Target, a bacterial phospholipase D-like domain-containing protein: MSFETRRIFKSAVTSQNLIRELLQMMLLGELLAPGGERAWLVSPWISNVVLFDNRAGGFGSINPEWGSREIRLVEVLTDVMARGTALGIATSLDDHNDPLIDALTTAADEAGLTGKLCVVRRQHLHIKGLLLKRGLLTGSMNLTYNGLELNDEMVVYDTTPKTLAEARINFESYVGAAA

Starting binder, a 126-residue nanobody: QVQLQESGGGLVQPGGSLRLSCAASGFTFSSDTMYWVRQAPEKGLEWVSTIHYDESKIYYKDSVKGRFTVSRDNAKNTLYLQMNSLKPEDAAQYYCAKNDEDVVYIGPPGPPFAYRGQGTQVTVSS

Computed backbone of the complex, before any changes:
Amino acid sequence: MSFETRRIFKSAVTSQNLIRELLQMMLLGELLAPGGERAWLVSPWISNVVLFDNRAGGFGSINPEWGSREIRLVEVLTDVMARGTALGIATSLDDHNDPLIDALTTAADEAGLTGKLCVVRRQHLHIKGLLLKRGLLTGSMNLTYNGLELNDEMVVYDTTPKTLAEARINFESYVGAAA
Amino acid sequence: QVQLQESGGGLVQPGGSLRLSCAASGFTFSSDTMYWVRQAPEKGLEWVSTIHYDESKIYYKDSVKGRFTVSRDNAKNTLYLQMNSLKPEDAAQYYCAKNDEDVVYIGPPGPPFAYRGQGTQVTVSS
Repeated sequence: MSFETRRIFKSAVTSQNLIRELLQMMLLGELLAPGGERAWLVSPWISNVVLFDNRAGGFGSINPEWGSREIRLVEVLTDVMARGTALGIATSLDDHNDPLIDALTTAADEAGLTGKLCVVRRQHLHIKGLLLKRGLLTGSMNLTYNGLELNDEMVVYDTTPKTLAEARINFESYVGAAA
Repeated sequence: QVQLQESGGGLVQPGGSLRLSCAASGFTFSSDTMYWVRQAPEKGLEWVSTIHYDESKIYYKDSVKGRFTVSRDNAKNTLYLQMNSLKPEDAAQYYCAKNDEDVVYIGPPGPPFAYRGQGTQVTVSS
């Protein structure tokens, strides 16, 4: 297995949806190989954005319940937890985040997954990262429509074990020790 | 410095009610998010409820929703937990808690706490 650090720039001139495709790849990988350490989604702002276009049915083998429609972040995260991966969400105190958090906590409650979800909101959160067992995405991008579609962004995709471990130590500090 | 003192625990039958209180001093209570947590024998600390300083955001552990109500009186520096329809699984030492910074926390394992009181015991037996 080769380890890599890859910098990806997105602008109106150079944009080809590379960041969205990378997010899709990362989350599909988690759906197909669940479990292990807690996944972390850290961003000052998060919206329930469309992640997969399943209107033609191309992702039916991933989740038959998705149906012929656009699939949004809350549904993907709920499926991640349903398949066995614990999930931590860290975001700012900004009210922008309320709809995503309300939708996600409601979905977890309805699916009996409350033991798989923690949400932390912090006044001074400025870090952006998606940490999965095989990769870390960091950089400038909030997980919002603007971050994915409109803003100039730079992200770093890293699979280096040391970098993942350092990020994990940092993100796990957002929760208390299970005593 | 920071002092938190829980009271109001006791012995109740299943279906009974208790109201816990937490007297706070040594910090600006009206500016801090507060928490109720509990610990049963041989179990870790368990998050129960979060209440924002102005009560604009209130969260509960799923198993206590609809039965427990957290509230606060910022003029009296006091946090409350009204517990109705108590069940044997609610039996625990209950603590009020705060963090060093303004944090809203939902779900297990619970926030990293800097401060909690001595606790008050809730016992539920038939």

The site centres on the target strand from L117 to R122, flanked by a helix carrying D98, T105 and D109 and by a helical stretch at Y174 and V175. The binder's CDR3 lies along the strand, with V104 and I106 making backbone hydrogen bonds to target R121 and V119. Numbering is sequential along each chain and follows no antibody scheme. Every structure and binding outcome here is computed, and none is measured.

Round 1 tries P112→W in the binder's CDR3, where the proline rests against target Y174, V175 and G176. The variant is predicted to bind more loosely than the start, which remains the working design. The model cannot place it with confidence, so its contacts are unknown. Tryptophan may be too bulky here, or the loop may need proline's rigidity.

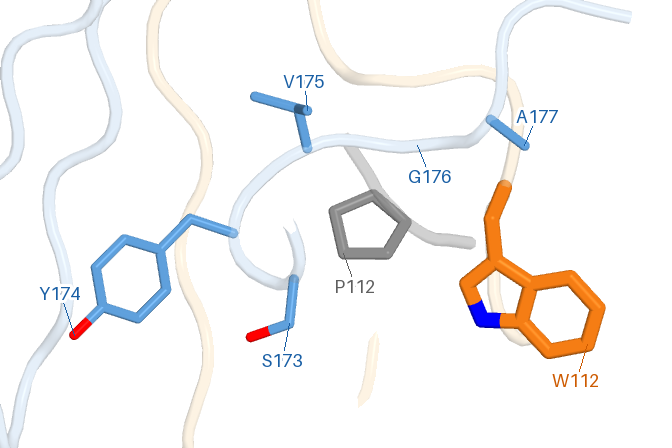
P112→W laid onto the earlier pose, with the old side chain in gray, the new one in orange and target S173 to A177 in blue. These views use one predicted model apiece and draw its polar contacts as dashes; the text goes by what most predictions agree on, which may be fewer bonds.

Round 2 tests K57→Y in CDR2. The lysine forms salt bridges with target D95 and D98, while sitting near the like charge of target R121. The mutation is expected to weaken binding and is dropped. No reliable complex emerges, but losing the attraction to the aspartates plausibly costs more than escaping the arginine saves.

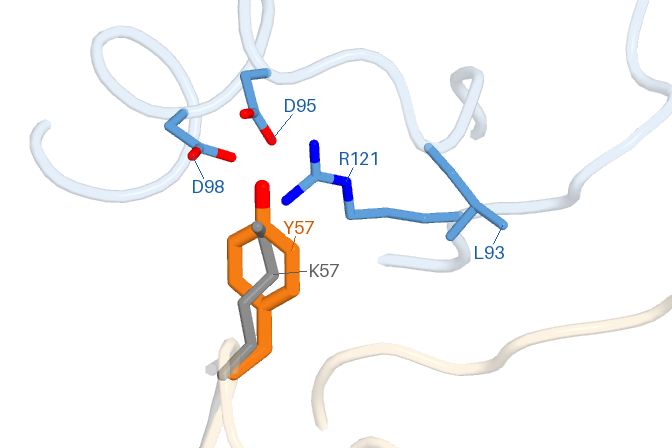
K57→Y laid onto the earlier pose, beside target L93, D95, D98 and R121.

Round 3 makes P108→V, at a CDR3 proline that lies against target G115. This change in the binder weakens predicted binding to the target, so proline stays. The variant's placement is uncertain. Valine is also nonpolar but lacks the ring that restrains the backbone, which suggests that loop shape matters here.

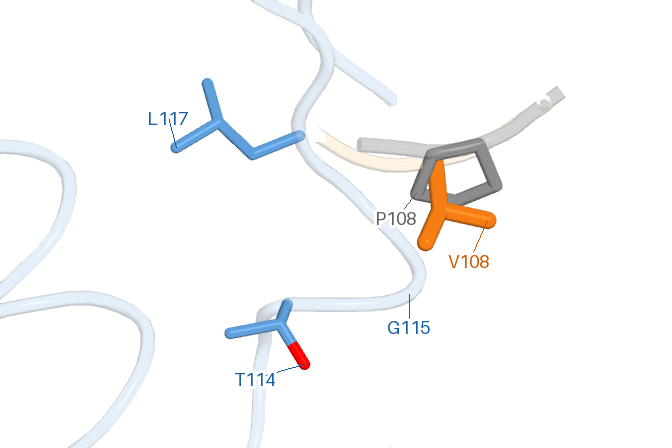
P108→V with target T114, G115 and L117.

In round 4, I106→V shortens a CDR3 residue that both touches target V119 and hydrogen-bonds to it through the backbone. By the model's reckoning, the variant is a weaker binder than the working design, and it is set aside. It has no dependable pose. Valine can make the same backbone bonds, so the loss may come from poorer packing.

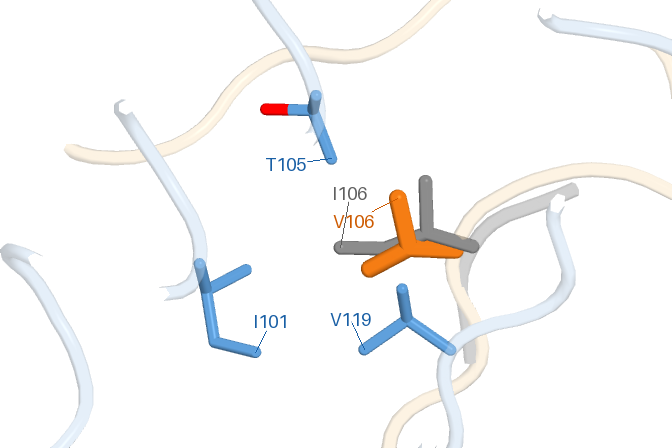
I106→V with target I101, T105 and V119.

Round 5 tries G107→F, where the CDR3 glycine only grazes target L117 and C118. Predicted binding is far tighter, and the variant becomes the working design. The phenylalanine settles against target T105, T114 and L117. Elsewhere, binder K65 gains contact with target D109, and binder P108 loses its packing against target G115. The ring probably fills space between helix and strand that glycine leaves empty, burying nonpolar surface.

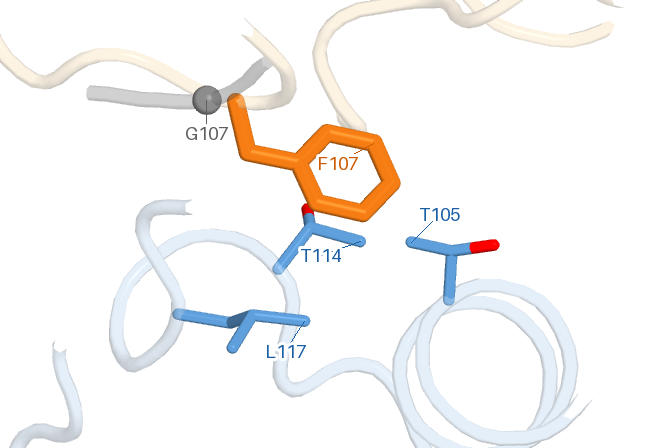
G107→F with target T105, T114 and L117.

Round 6 tests P108→A, at a proline that now only brushes target C118. The mutation is expected to weaken binding and is not kept. Alanine makes the same faint contact, so the contacts do not explain the result. As with valine, losing proline's hold on the backbone is a reasonable guess.

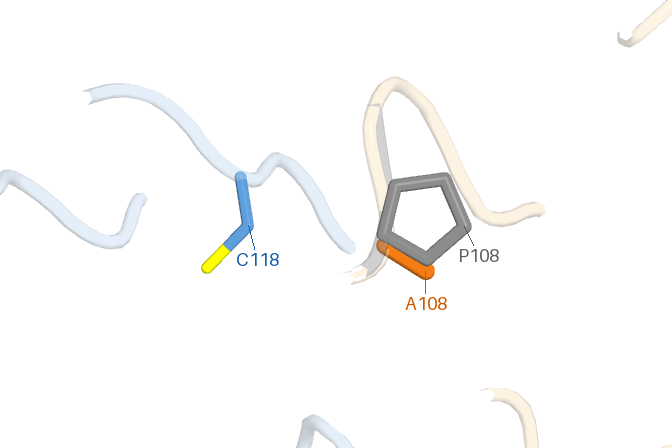
P108→A beside target C118.

Round 7 moves to CDR1 with D32→S, at an aspartate that has no lasting contact with the target. This change leaves predicted binding about as it is, and the working design keeps D32. Serine makes no stable contact either, so the position probably lies too far from the interface for its charge to matter much.

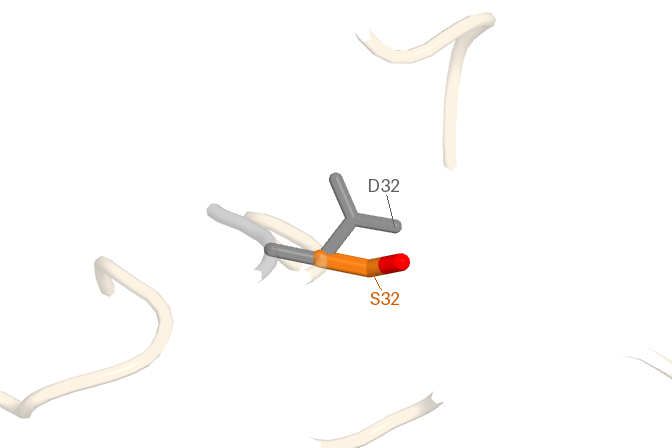
D32→S, with no target residue close enough to be drawn.

Round 8 makes P111→A, at a CDR3 proline that does not consistently touch the target. By the model's reckoning, the variant is a stronger binder than the working design, and A111 is carried forward with F107. The alanine also lacks a steady partner, so direct contacts cannot account for the gain. A little more freedom here may help the loop settle.

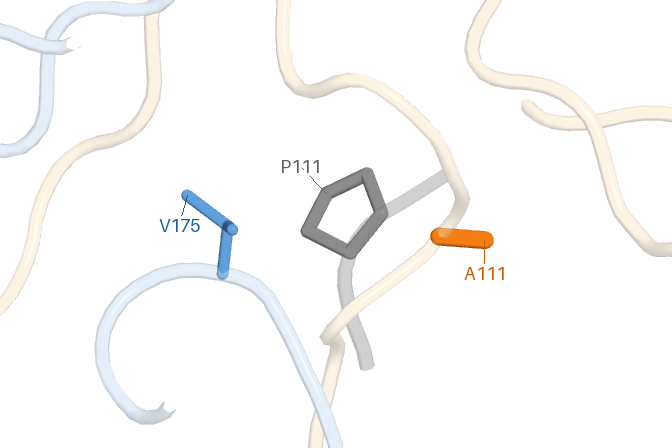
P111→A with target V175.

Round 9 tries D102→T in the binder's CDR3. The aspartate lies against target Q123 and shares a backbone hydrogen bond with it. Predicted binding is about on par with the working design, which stays unchanged. Threonine keeps both interactions, suggesting that they depend little on the side chain's charge.

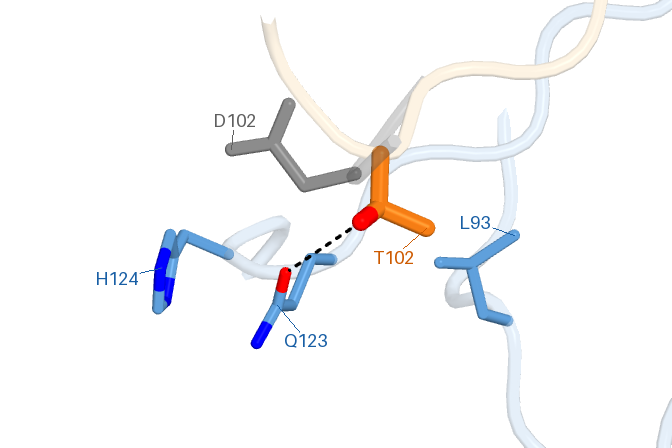
Binder D102→T with target L93, Q123 and H124.

In round 10, Y59→G removes a CDR2 side chain that leans on target T105. The mutation is expected to weaken binding greatly and is discarded. The model finds no convincing arrangement for the pair. Glycine probably gives up the packing against the helix, and it may also loosen the binder's own backbone.

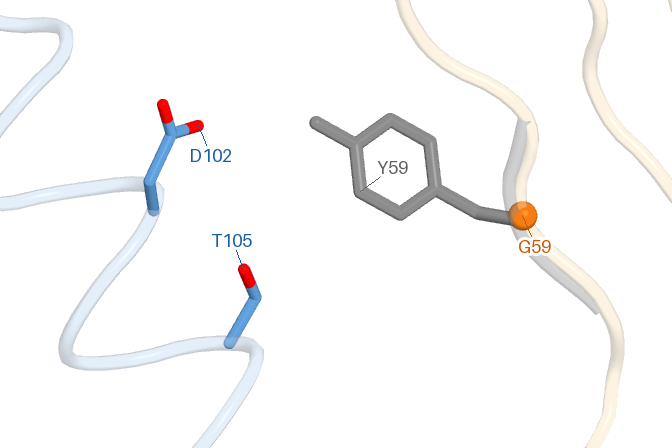
Y59→G laid onto the earlier pose, beside target D102 and T105.

Round 11 tests F107→D, replacing the ring that sits against target T105, T114 and L117. This change sharply weakens predicted binding, so the working design keeps F107. No trustworthy pose is available. Aspartate is smaller and charged, and burying it beside a leucine and threonines would likely strip its water without supplying a countercharge.

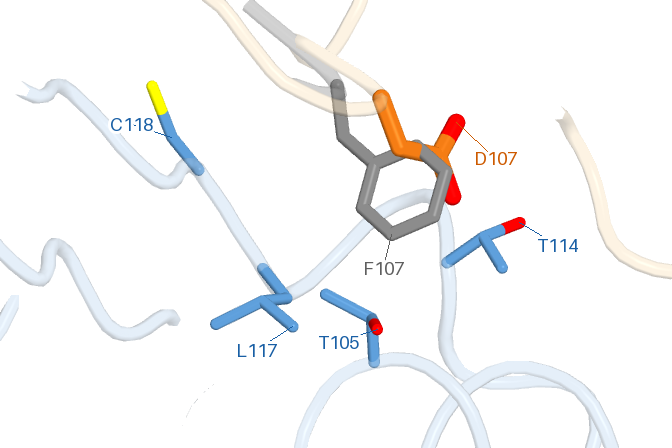
F107→D with target T105, T114, L117 and C118.

Round 12 makes V104→P in CDR3. The valine touches target L93 and pairs its backbone with that of target R121. By the model's reckoning, the variant is a far weaker binder than the working design, and it is dropped. Its binding geometry is unresolved. Proline has no amide hydrogen to donate and fits poorly in strands, so it probably disrupts the pairing.

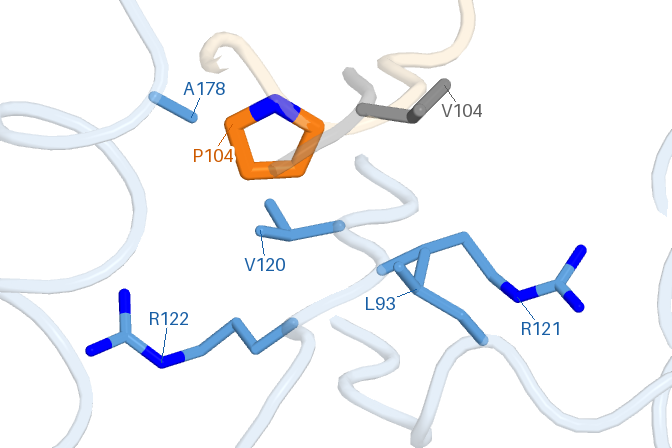
V104→P with target L93, V120, R121 and R122.

Round 13 tries F107→Y, adding a hydroxyl to the ring that contacts target T105, T114 and L117. The variant is predicted to bind more tightly and becomes the working design, now carrying Y107 and A111. Tyrosine touches the same residues, so the contacts alone do not explain the gain. Its hydroxyl may suit the partly polar threonines while the ring preserves the packing that glycine and aspartate cannot offer.

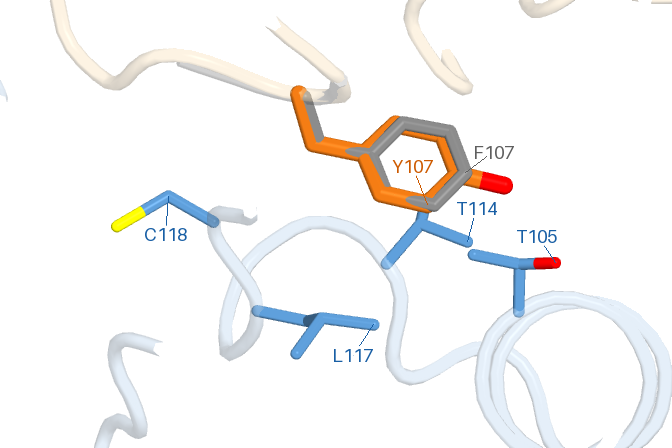
F107→Y with target T105, T114, L117 and C118.

Round 14 tests P108→S, at the proline that lightly touches target C118. The mutation is expected to weaken binding greatly and is not adopted. Serine grazes target C118 and V175, binder D62 gains a hydrogen bond to the backbone of target T114, and binder Y107 gains a backbone bond with target V119. These additions do not explain the loss. Valine, alanine and serine all fall short of proline, which points to a role in shaping the loop.

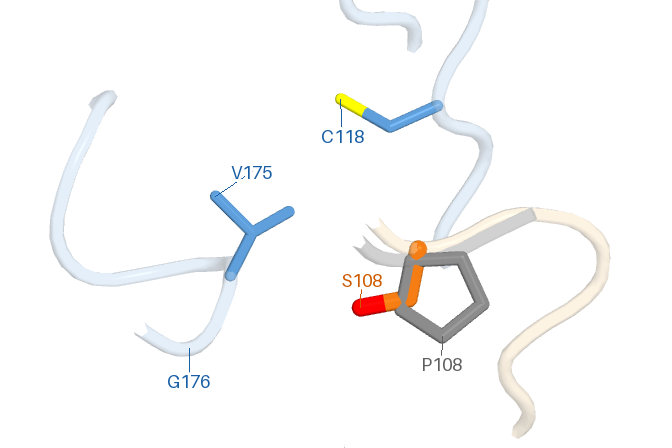
P108→S with target C118, V175 and G176.

Round 15 makes P112→T, where the proline now rests on target V175. This change weakens predicted binding, and proline is retained. Threonine only skims target V175 and A177. Taken with the tryptophan result, this suggests that proline's compact, rigid ring holds this part of the loop against the target.

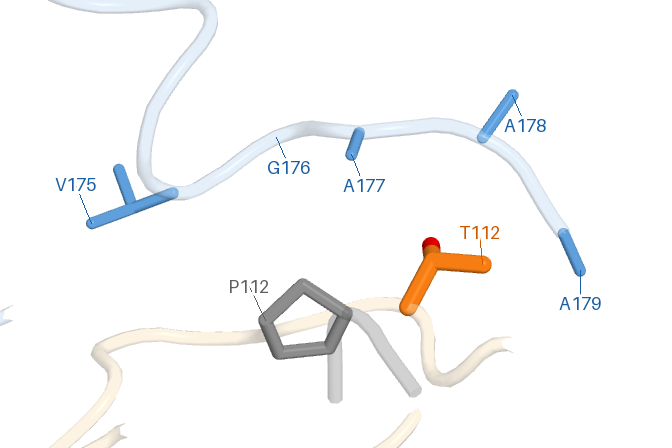
P112→T with target V175 to A179.

The best design overall is G107→Y/P111→A, which is predicted to bind far more tightly than the start and has a confidently modelled interface.

Its sequence: QVQLQESGGGLVQPGGSLRLSCAASGFTFSSDTMYWVRQAPEKGLEWVSTIHYDESKIYYKDSVKGRFTVSRDNAKNTLYLQMNSLKPEDAAQYYCAKNDEDVVYIYPPGAPFAYRGQGTQVTVSS

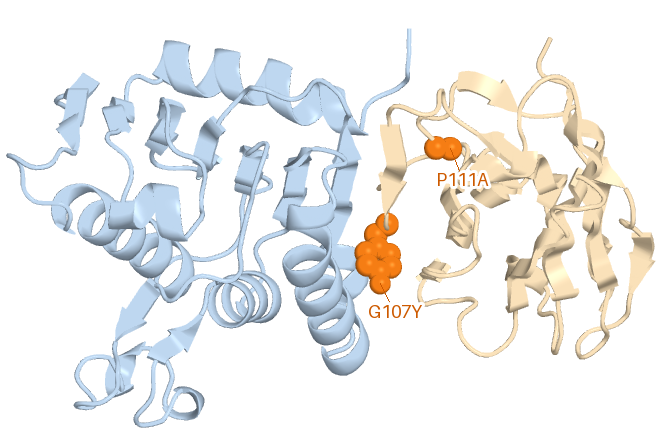
The final complex, with the target in pale blue, the binder in pale orange and the changed side chains, Y107 and A111, as orange spheres.

The predictions favor a binder whose CDR3 pairs with the target strand, with backbone bonds from binder positions 102, 104 and 106 to target Q123, R121 and V119. Position 102 accepts aspartate or threonine, while valine is preferred to proline at 104 and isoleucine to valine at 106. The clearest gain comes from an aromatic ring at 107 against target T105, T114 and L117, with tyrosine ahead of phenylalanine. Further along the loop, the predictions favor proline at 108 and 112 but alanine at 111, so each proline needs judging separately.

Around this core, binder Y59 supplies a ring against target T105. Lysine is preferred to tyrosine at 57 in the starting design, although its salt bridges are not among the final contacts. Other contacts are untested: binder Y105 with target V120 and Y174, binder P109 with target C118 and V175, and framework D62 and K65 with target T114 and D109. The changes to avoid, by these predictions, are proline within the paired strand, a tiny or negatively charged residue at 107, glycine at 59, and replacement of P108 or P112, even where the proline hardly touches the target.